# Substitutions in a nanobody against a DUF3168 domain-containing protein

The target was a DUF3168 domain-containing protein from Rhodobacterales, and the binder was a 121-residue nanobody (VHH).

Target sequence: MSTSIDLQTLIYERLVADARVHALVGDRIFDRMPADADYPCITFGPSDYSPDDMDCIEGRDETLQLDCWAVDHGRLRPAKEIADAVKKALHQFEADAGDSALITMTVEGVRVMRDRDGITGHGIVTVTANLEEA

Starting design: EVQLVESGGRLVRTGGSLRLSCAASGRGFSDYQVGWFRQAPGKEREVVAAIPDDGEVAWHADFVKGRFTISRDNAKNTVYLQMNSLKPEDTAVYYCAALSSTSSSPAYQYWGQGTQVTVSS

Computed backbone of the complex, before any changes:
Amino acid sequence: MSTSIDLQTLIYERLVADARVHALVGDRIFDRMPADADYPCITFGPSDYSPDDMDCIEGRDETLQLDCWAVDHGRLRPAKEIADAVKKALHQFEADAGDSALITMTVEGVRVMRDRDGITGHGIVTVTANLEEA
Amino acid sequence: EVQLVESGGRLVRTGGSLRLSCAASGRGFSDYQVGWFRQAPGKEREVVAAIPDDGEVAWHADFVKGRFTISRDNAKNTVYLQMNSLKPEDTAVYYCAALSSTSSSPAYQYWGQGTQVTVSS
């Protein structure tokens, strides 16, 4: 069972329960962008999980990216609002990850930009999770 | 930790109104998001509405939008669900639940005992 899979599930459950996130995107939180994406939404980006660290799990850090998408005629405010809600839900969040492991999350940064199409707002939330075995 | 007690459930006629209360005791209620849930016999529990700790942005499930309104009064440690234009399909046990930003769980951790709402035709 991969630590990255457990962390993504934990984040998903936290975001789907959060009232601020739900008010903005509903339950549109996806593992990857759907072919016919309904905006606004959140997708999981790449996870930095090194295979060389598989034999040591104490103090393990994993960095994930969450992508917040919104379309408002090129205006960035809706994407920023989603990213801010995600940050509030995850920053300094502490949770059990099963098997007595503890996860502490830190939002490292939020960046908001226009996508290459010039009309889609893209909020990037970078999260680092620290895992400790009890 | 927080303890939650729902009240206000009773029998009402279709088209009627009812206000549910969720009274909290314990420390730090103003730091919790609160949701209202309902469960009809033989059905899964479903979220009805939720309100964050500061009350700034509430949301309501589509099946109750325009009819139900969640609100909170942190001075009284109470969350309300105003239910208007009630329909027989609103018949259920209604629960309030609390979600802490500092909880060791991503899901709602504290639940009330529930209050029965029955809507007659």

All structures and binding effects described here were computed, not measured. Residues are numbered sequentially along each chain, without an antibody numbering scheme.

The starting design sat mainly against a helical stretch of the target. In CDR2, D53 and D54 formed salt bridges with target R20, P52 rested on target A19 and R20, and W59 covered target A19, H22 and A23. In CDR1, Q33 hydrogen-bonded to the backbone of target A17 and A19. In CDR3, L99 met target A17, P106 lay against target L10, E13 and R14, and the backbones of S100 and S104 bonded to target R14 and D96, respectively.

## 1. A50V

One would expect the A50V mutant to bind more weakly than the starting design. Binder A50 in CDR2 had only grazed target A19, and with valine the nanobody could not be placed reliably. A branched, nonpolar side chain may fit poorly there. The starting sequence remained the working design.

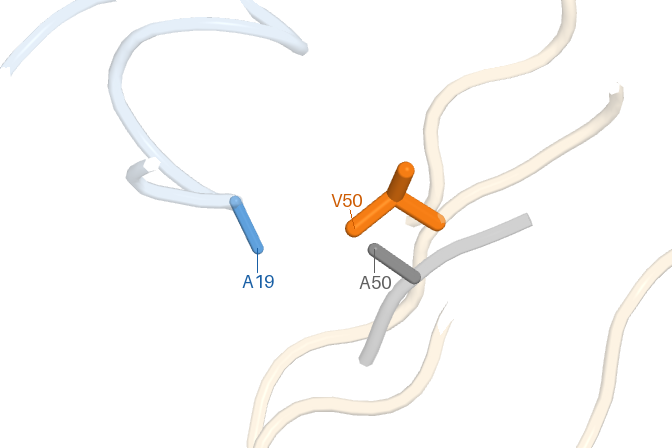
A50V beside target A19, with the old side chain gray, the new one orange and the target's residues blue. In every panel, a dashed line is a polar contact in that particular model; the text follows the consensus of the predictions, so the two can differ.

## 2. D54Q+V57W+S105Y

According to the structural model, D54Q+V57W+S105Y decreased binding, and it was dropped. No dependable arrangement emerged. Glutamine removed a charge that had paired with target R20, while two lightly contacting positions received bulky rings. Either change could have been responsible.

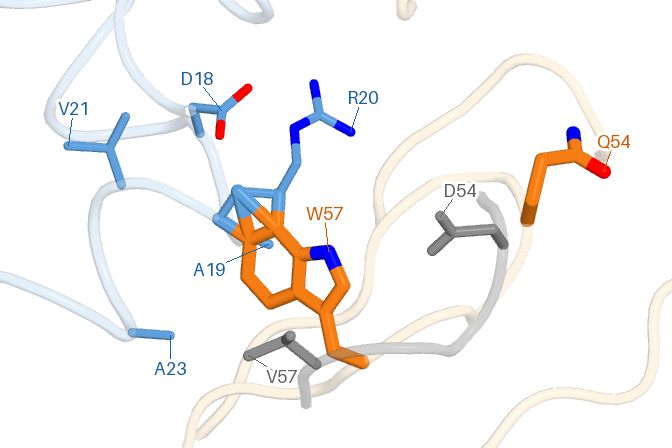
V57W and D54Q with target A19, R20 and A23.

## 3. D54N+S101V+S105L

Carrying D54N+S101V+S105L, the binder formed a weaker predicted interaction than the working design, which was retained. Its placement was uncertain. Position 54 again lost its charge, and two CDR3 serines near target R14 and F93 became hydrophobic, so the salt bridge was only one suspect.

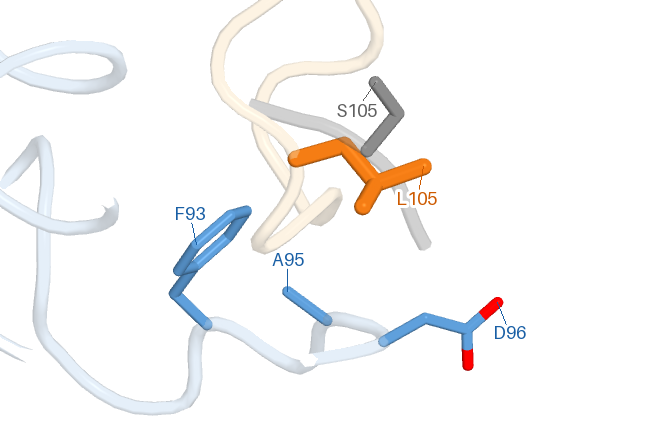
S105L laid onto the earlier design's pose, near target F93, A95 and D96.

## 4. S101D+S103D+S104T

For S101D+S103D+S104T, computed binding deteriorated, and the mutant was set aside. Binder S104 had shared a backbone hydrogen bond with target D96, but the new contacts could not be established. The added aspartates may have been repelled by target E94 and D96.

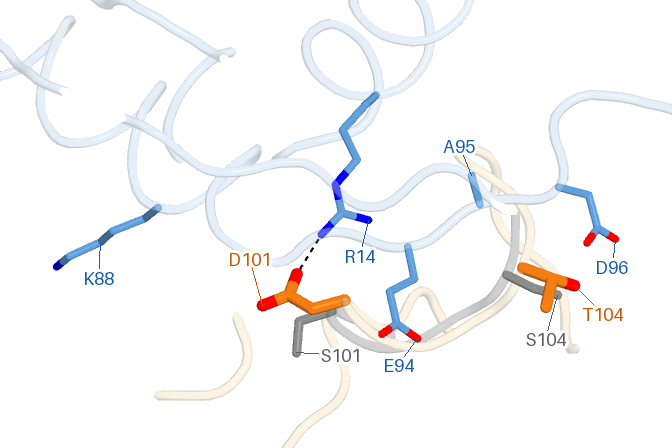
S104T and S101D with target R14, K88, E94 and D96.

## 5. I51M+S105E+Y108W

The I51M+S105E+Y108W substitutions compromised predicted affinity and were not kept. The original residues had only brushed the target: I51 at A19, S105 at R14 and F93, and Y108 at A17. The mutant gave no trustworthy complex, and those faint contacts did not explain the loss.

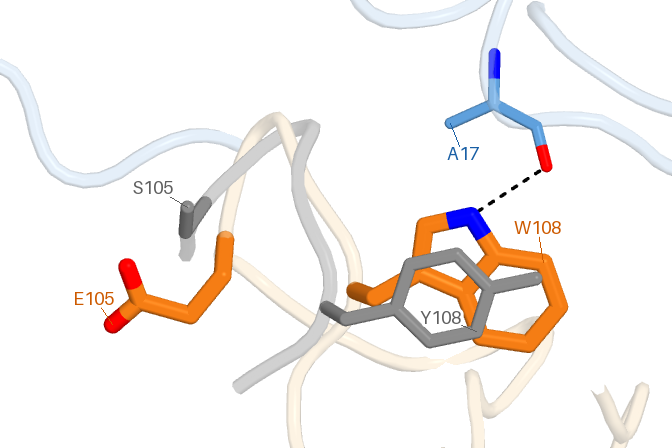
Y108W and S105E with target A17.

## 6. Q33V+P52Y+S101E

From what the model said, Q33V+P52Y+S101E likely diminished binding, so the working design stood. The mutant's orientation was unresolved. Valine cannot reproduce glutamine's side-chain hydrogen bonds to the target backbone, and tyrosine may have crowded target A19 and R20, though neither effect was isolated.

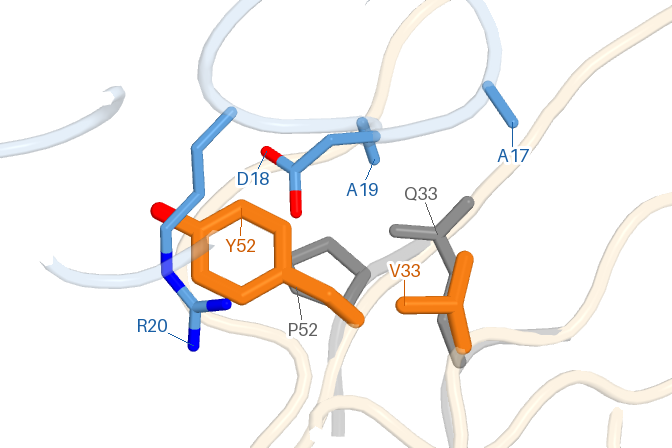
Q33V and P52Y superimposed on the earlier design's pose, with target A17 through R20.

## 7. Q33H

The Q33H mutant would be expected to bind more weakly than the working design, and it was discarded. It found no convincing position on the target. Histidine can form hydrogen bonds, but its rigid ring probably could not reach the backbone of target A17 and A19 as the flexible amide had.

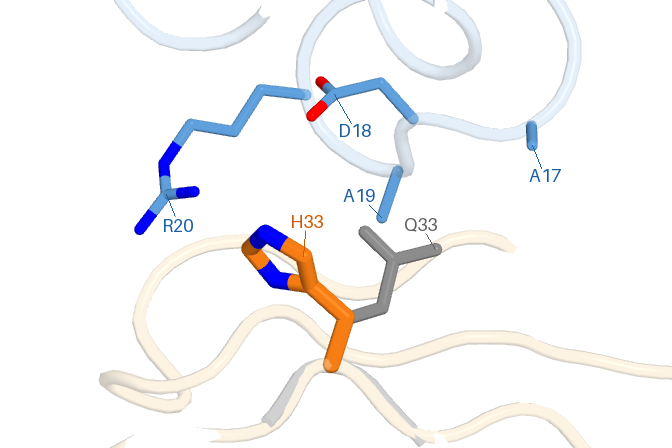
Q33H laid onto the earlier design's pose, with target A17 through R20.

## 8. W59F

In the structural model, W59F left binding about the same and was not adopted. Phenylalanine covered target A19, H22 and A23 as tryptophan had, and binder V57 gained contact with target R20. A smaller aromatic ring apparently sufficed for this helical surface.

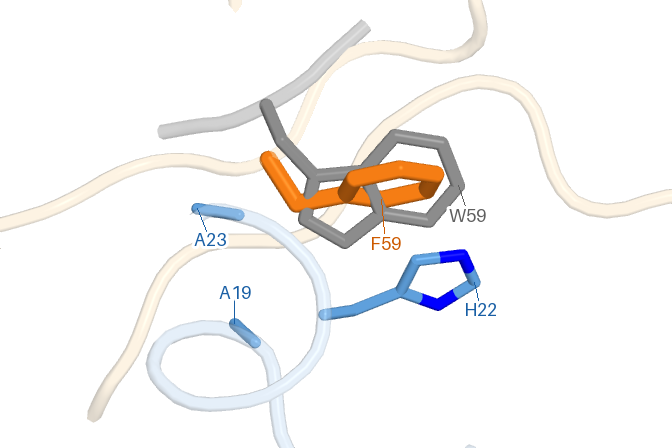
W59F with target A19, H22 and A23.

## 9. A107L

With A107L, the binder's predicted interaction was stronger than that of the working design. Neither alanine nor leucine at this CDR3 position touched the target consistently in this comparison, so the contacts did not explain the gain. A107L entered the working design.

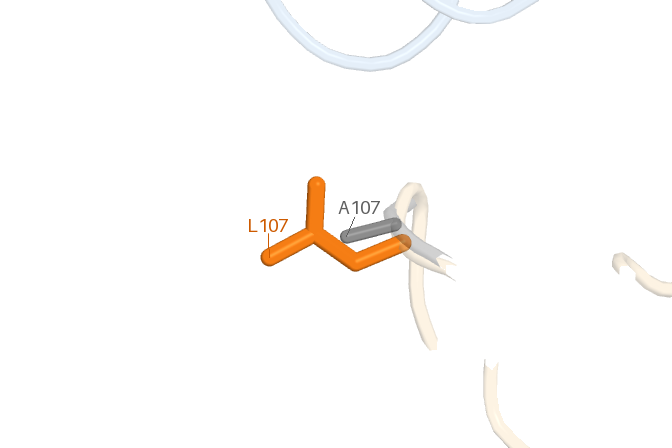
A107L, with no target residue close enough to be drawn.

## 10. A50K+W59Y+T102R

For A50K+W59Y+T102R, modelled binding improved, and all three were carried forward. Binder K50 lay along target A19 and hydrogen-bonded to target H22 and the backbone of V16 and A17. Lysine's reach and polar tip may have supplied what alanine and valine lacked, although it was not tested alone.

Binder Y59 rested on target H22 and A23, without the hydrogen bond to H22 that W59 had by then acquired. Binder R102 made no lasting contact. Elsewhere, binder Q33 exchanged its bond to target A17 for one to D18 and lost its packing against A19. Binder Y108 bonded to the target A17 backbone, and binder V57 met target R20.

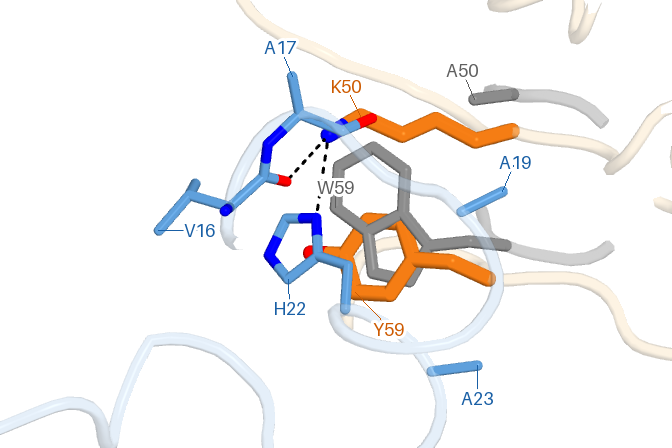
W59Y and A50K with target V16, A17, A19, H22 and A23.

## 11. P52L+D53I+L99V

The P52L+D53I+L99V substitutions severely compromised predicted affinity and were rejected. No reliable complex formed in the model. Isoleucine could not replace the salt bridge from binder D53 to target R20, a plausible cause. The other changes may also have disturbed packing around target A17 and A19.

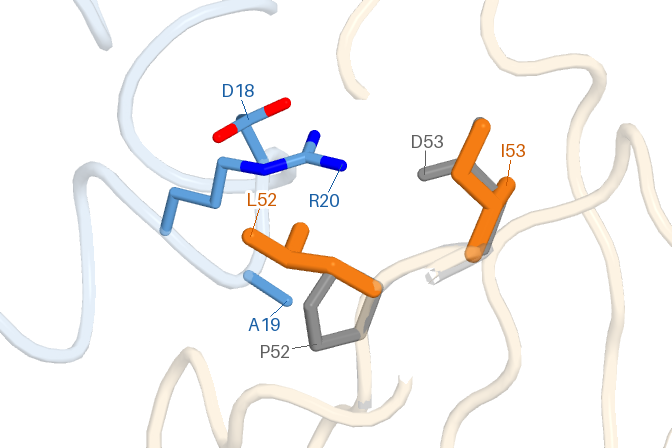
P52L and D53I overlaid on the earlier design's pose, with target D18, A19 and R20.

## 12. Q33G+A58S+Y59K

By the model's account, Q33G+A58S+Y59K likely diminished binding greatly, and it was not pursued. Its contacts were indeterminate. Glycine deleted the side chain that had bonded to target D18 and A19, and lysine removed the ring over target H22 and A23. Both seemed likelier causes than the change at peripheral binder A58.

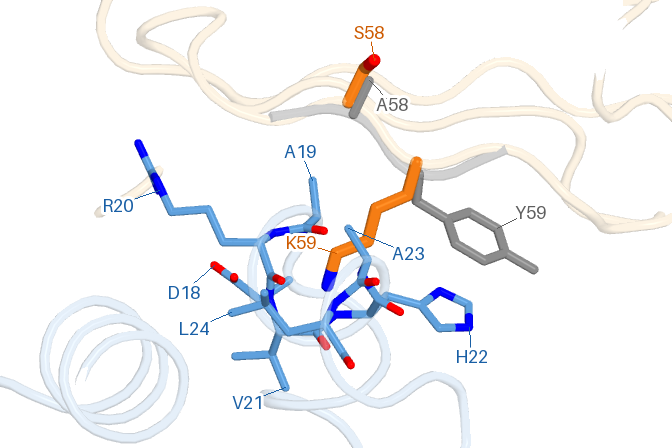
Y59K and A58S laid onto the earlier design's pose, with target D18 through L24.

## 13. P52A

One would expect the P52A mutant to bind about as tightly as the working design. Alanine kept the contact with target R20 and lost that with A19, suggesting that the proline ring was dispensable. The working design was left unchanged.

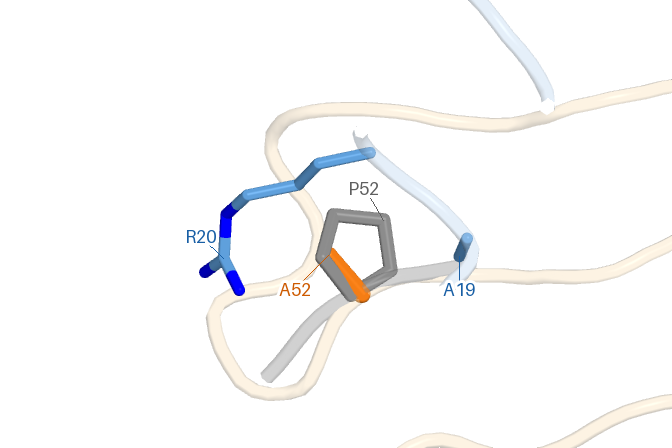
P52A with target A19 and R20.

## 14. P52Q+L99D+S103N

According to the structural model, P52Q+L99D+S103N sharply decreased binding, and it was dropped. The nanobody had no well-defined placement. Aspartate put a charge where binder L99 had met the methyl group of target A17, which was probably costly. The longer side chain at position 52 could also have contributed.

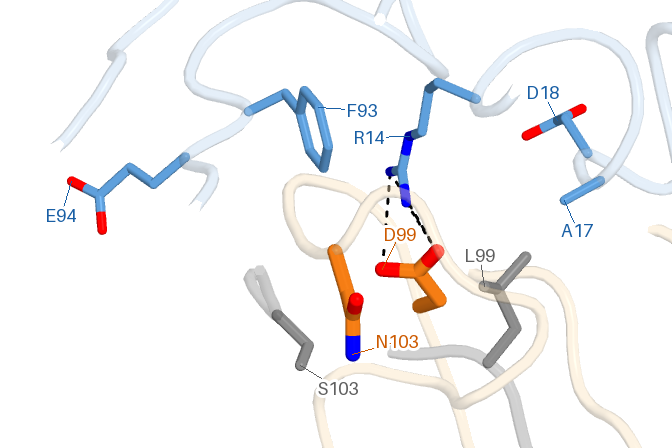
S103N and L99D with target R14, A17, D18, F93 and E94.

## 15. P52T+Y59W+L107A

Carrying P52T+Y59W+L107A, the binder had a weaker computed interaction than the working design, which was retained. Binder T52 still touched target R20 but not A19, and binder W59 still covered target H22 and A23.

In the working design, L107 now nestled against target E13, R14, A17 and F93, whereas alanine only skimmed A17. Binder S104 and P106 regained contacts with target D96 and L10, respectively, without making up the difference. Losing leucine was a likely cause, consistent with mutant 9.

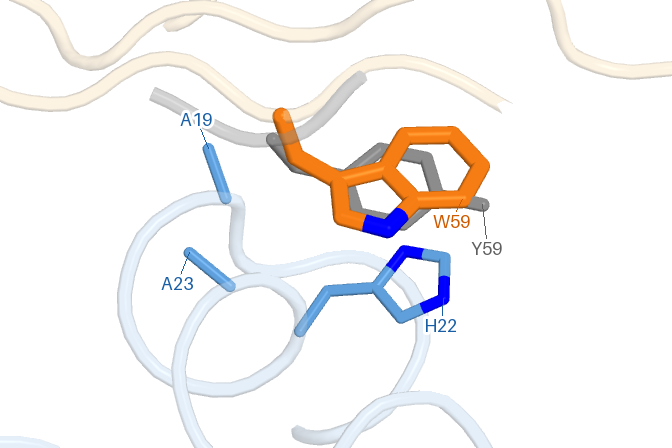
Y59W with target A19, H22 and A23.

## 16. P52A+V57Y+S100A

The P52A+V57Y+S100A substitutions boosted predicted affinity and joined the working design. Where binder V57 had leaned only on target R20, tyrosine also reached target L24 and E81 and hydrogen-bonded to E81. Binder A52 stayed against target R20, and binder A100 kept its backbone bond to target R14. Binder K50 added packing against target H22, and binder R102 gained a backbone bond with target E94.

V57Y seemed the likeliest contributor, since P52A alone had been neutral, but it was not separated from S100A. Tryptophan at position 57 had been part of an unfavorable combination, so ring bulk alone may not suffice.

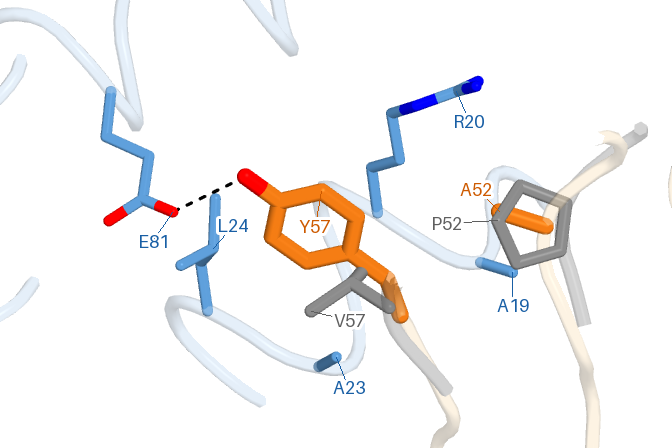
V57Y and P52A with target A19, R20, A23, L24 and E81.

## The final design and what the target wants

Mutant 16 was the best design overall, carrying A50K+P52A+V57Y+W59Y+S100A+T102R+A107L. Its predicted binding was far better than that of the start, and its interface was modelled with confidence.

Final design: EVQLVESGGRLVRTGGSLRLSCAASGRGFSDYQVGWFRQAPGKEREVVAKIADDGEYAYHADFVKGRFTISRDNAKNTVYLQMNSLKPEDTAVYYCAALASRSSSPLYQYWGQGTQVTVSS

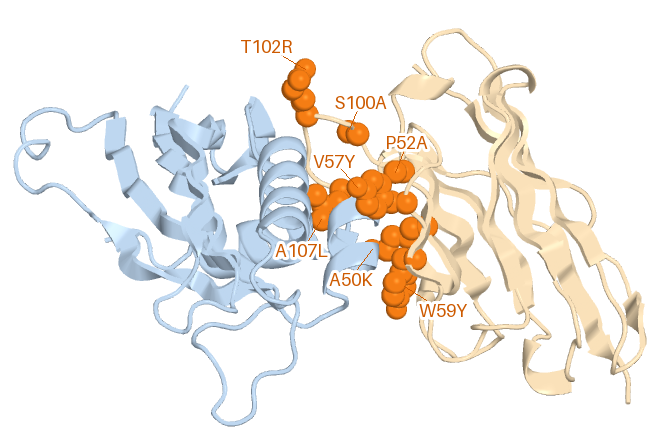
The whole final complex, with the target pale blue, the binder pale orange and side chains that differ from the start as orange spheres.

The predictions favored a binder that surrounds target R20, with acidic side chains at binder positions 53 and 54, compact alanine or proline at 52, and a tyrosine at 57 extending toward target L24 and E81. They also favored flexible hydrogen-bond donors, binder Q33 and K50, facing the target backbone from V16 to A19, and an aromatic ring at binder position 59 over target H22.

In CDR3, they favored leucines at 99 and 107 against target A17, E13 and R14. Binder residues 100, 101, 102 and 104 held target R14 and E94 through backbone bonds, while binder R102 also bonded to target Q92 and binder Y108 to the target A17 backbone.

Valine at binder position 50 and histidine at 33 were each disfavored alone. Evidence from combined substitutions, which is less certain, argued against removing the CDR2 acids, enlarging position 52, losing the ring at 59, or adding acidic residues to CDR3.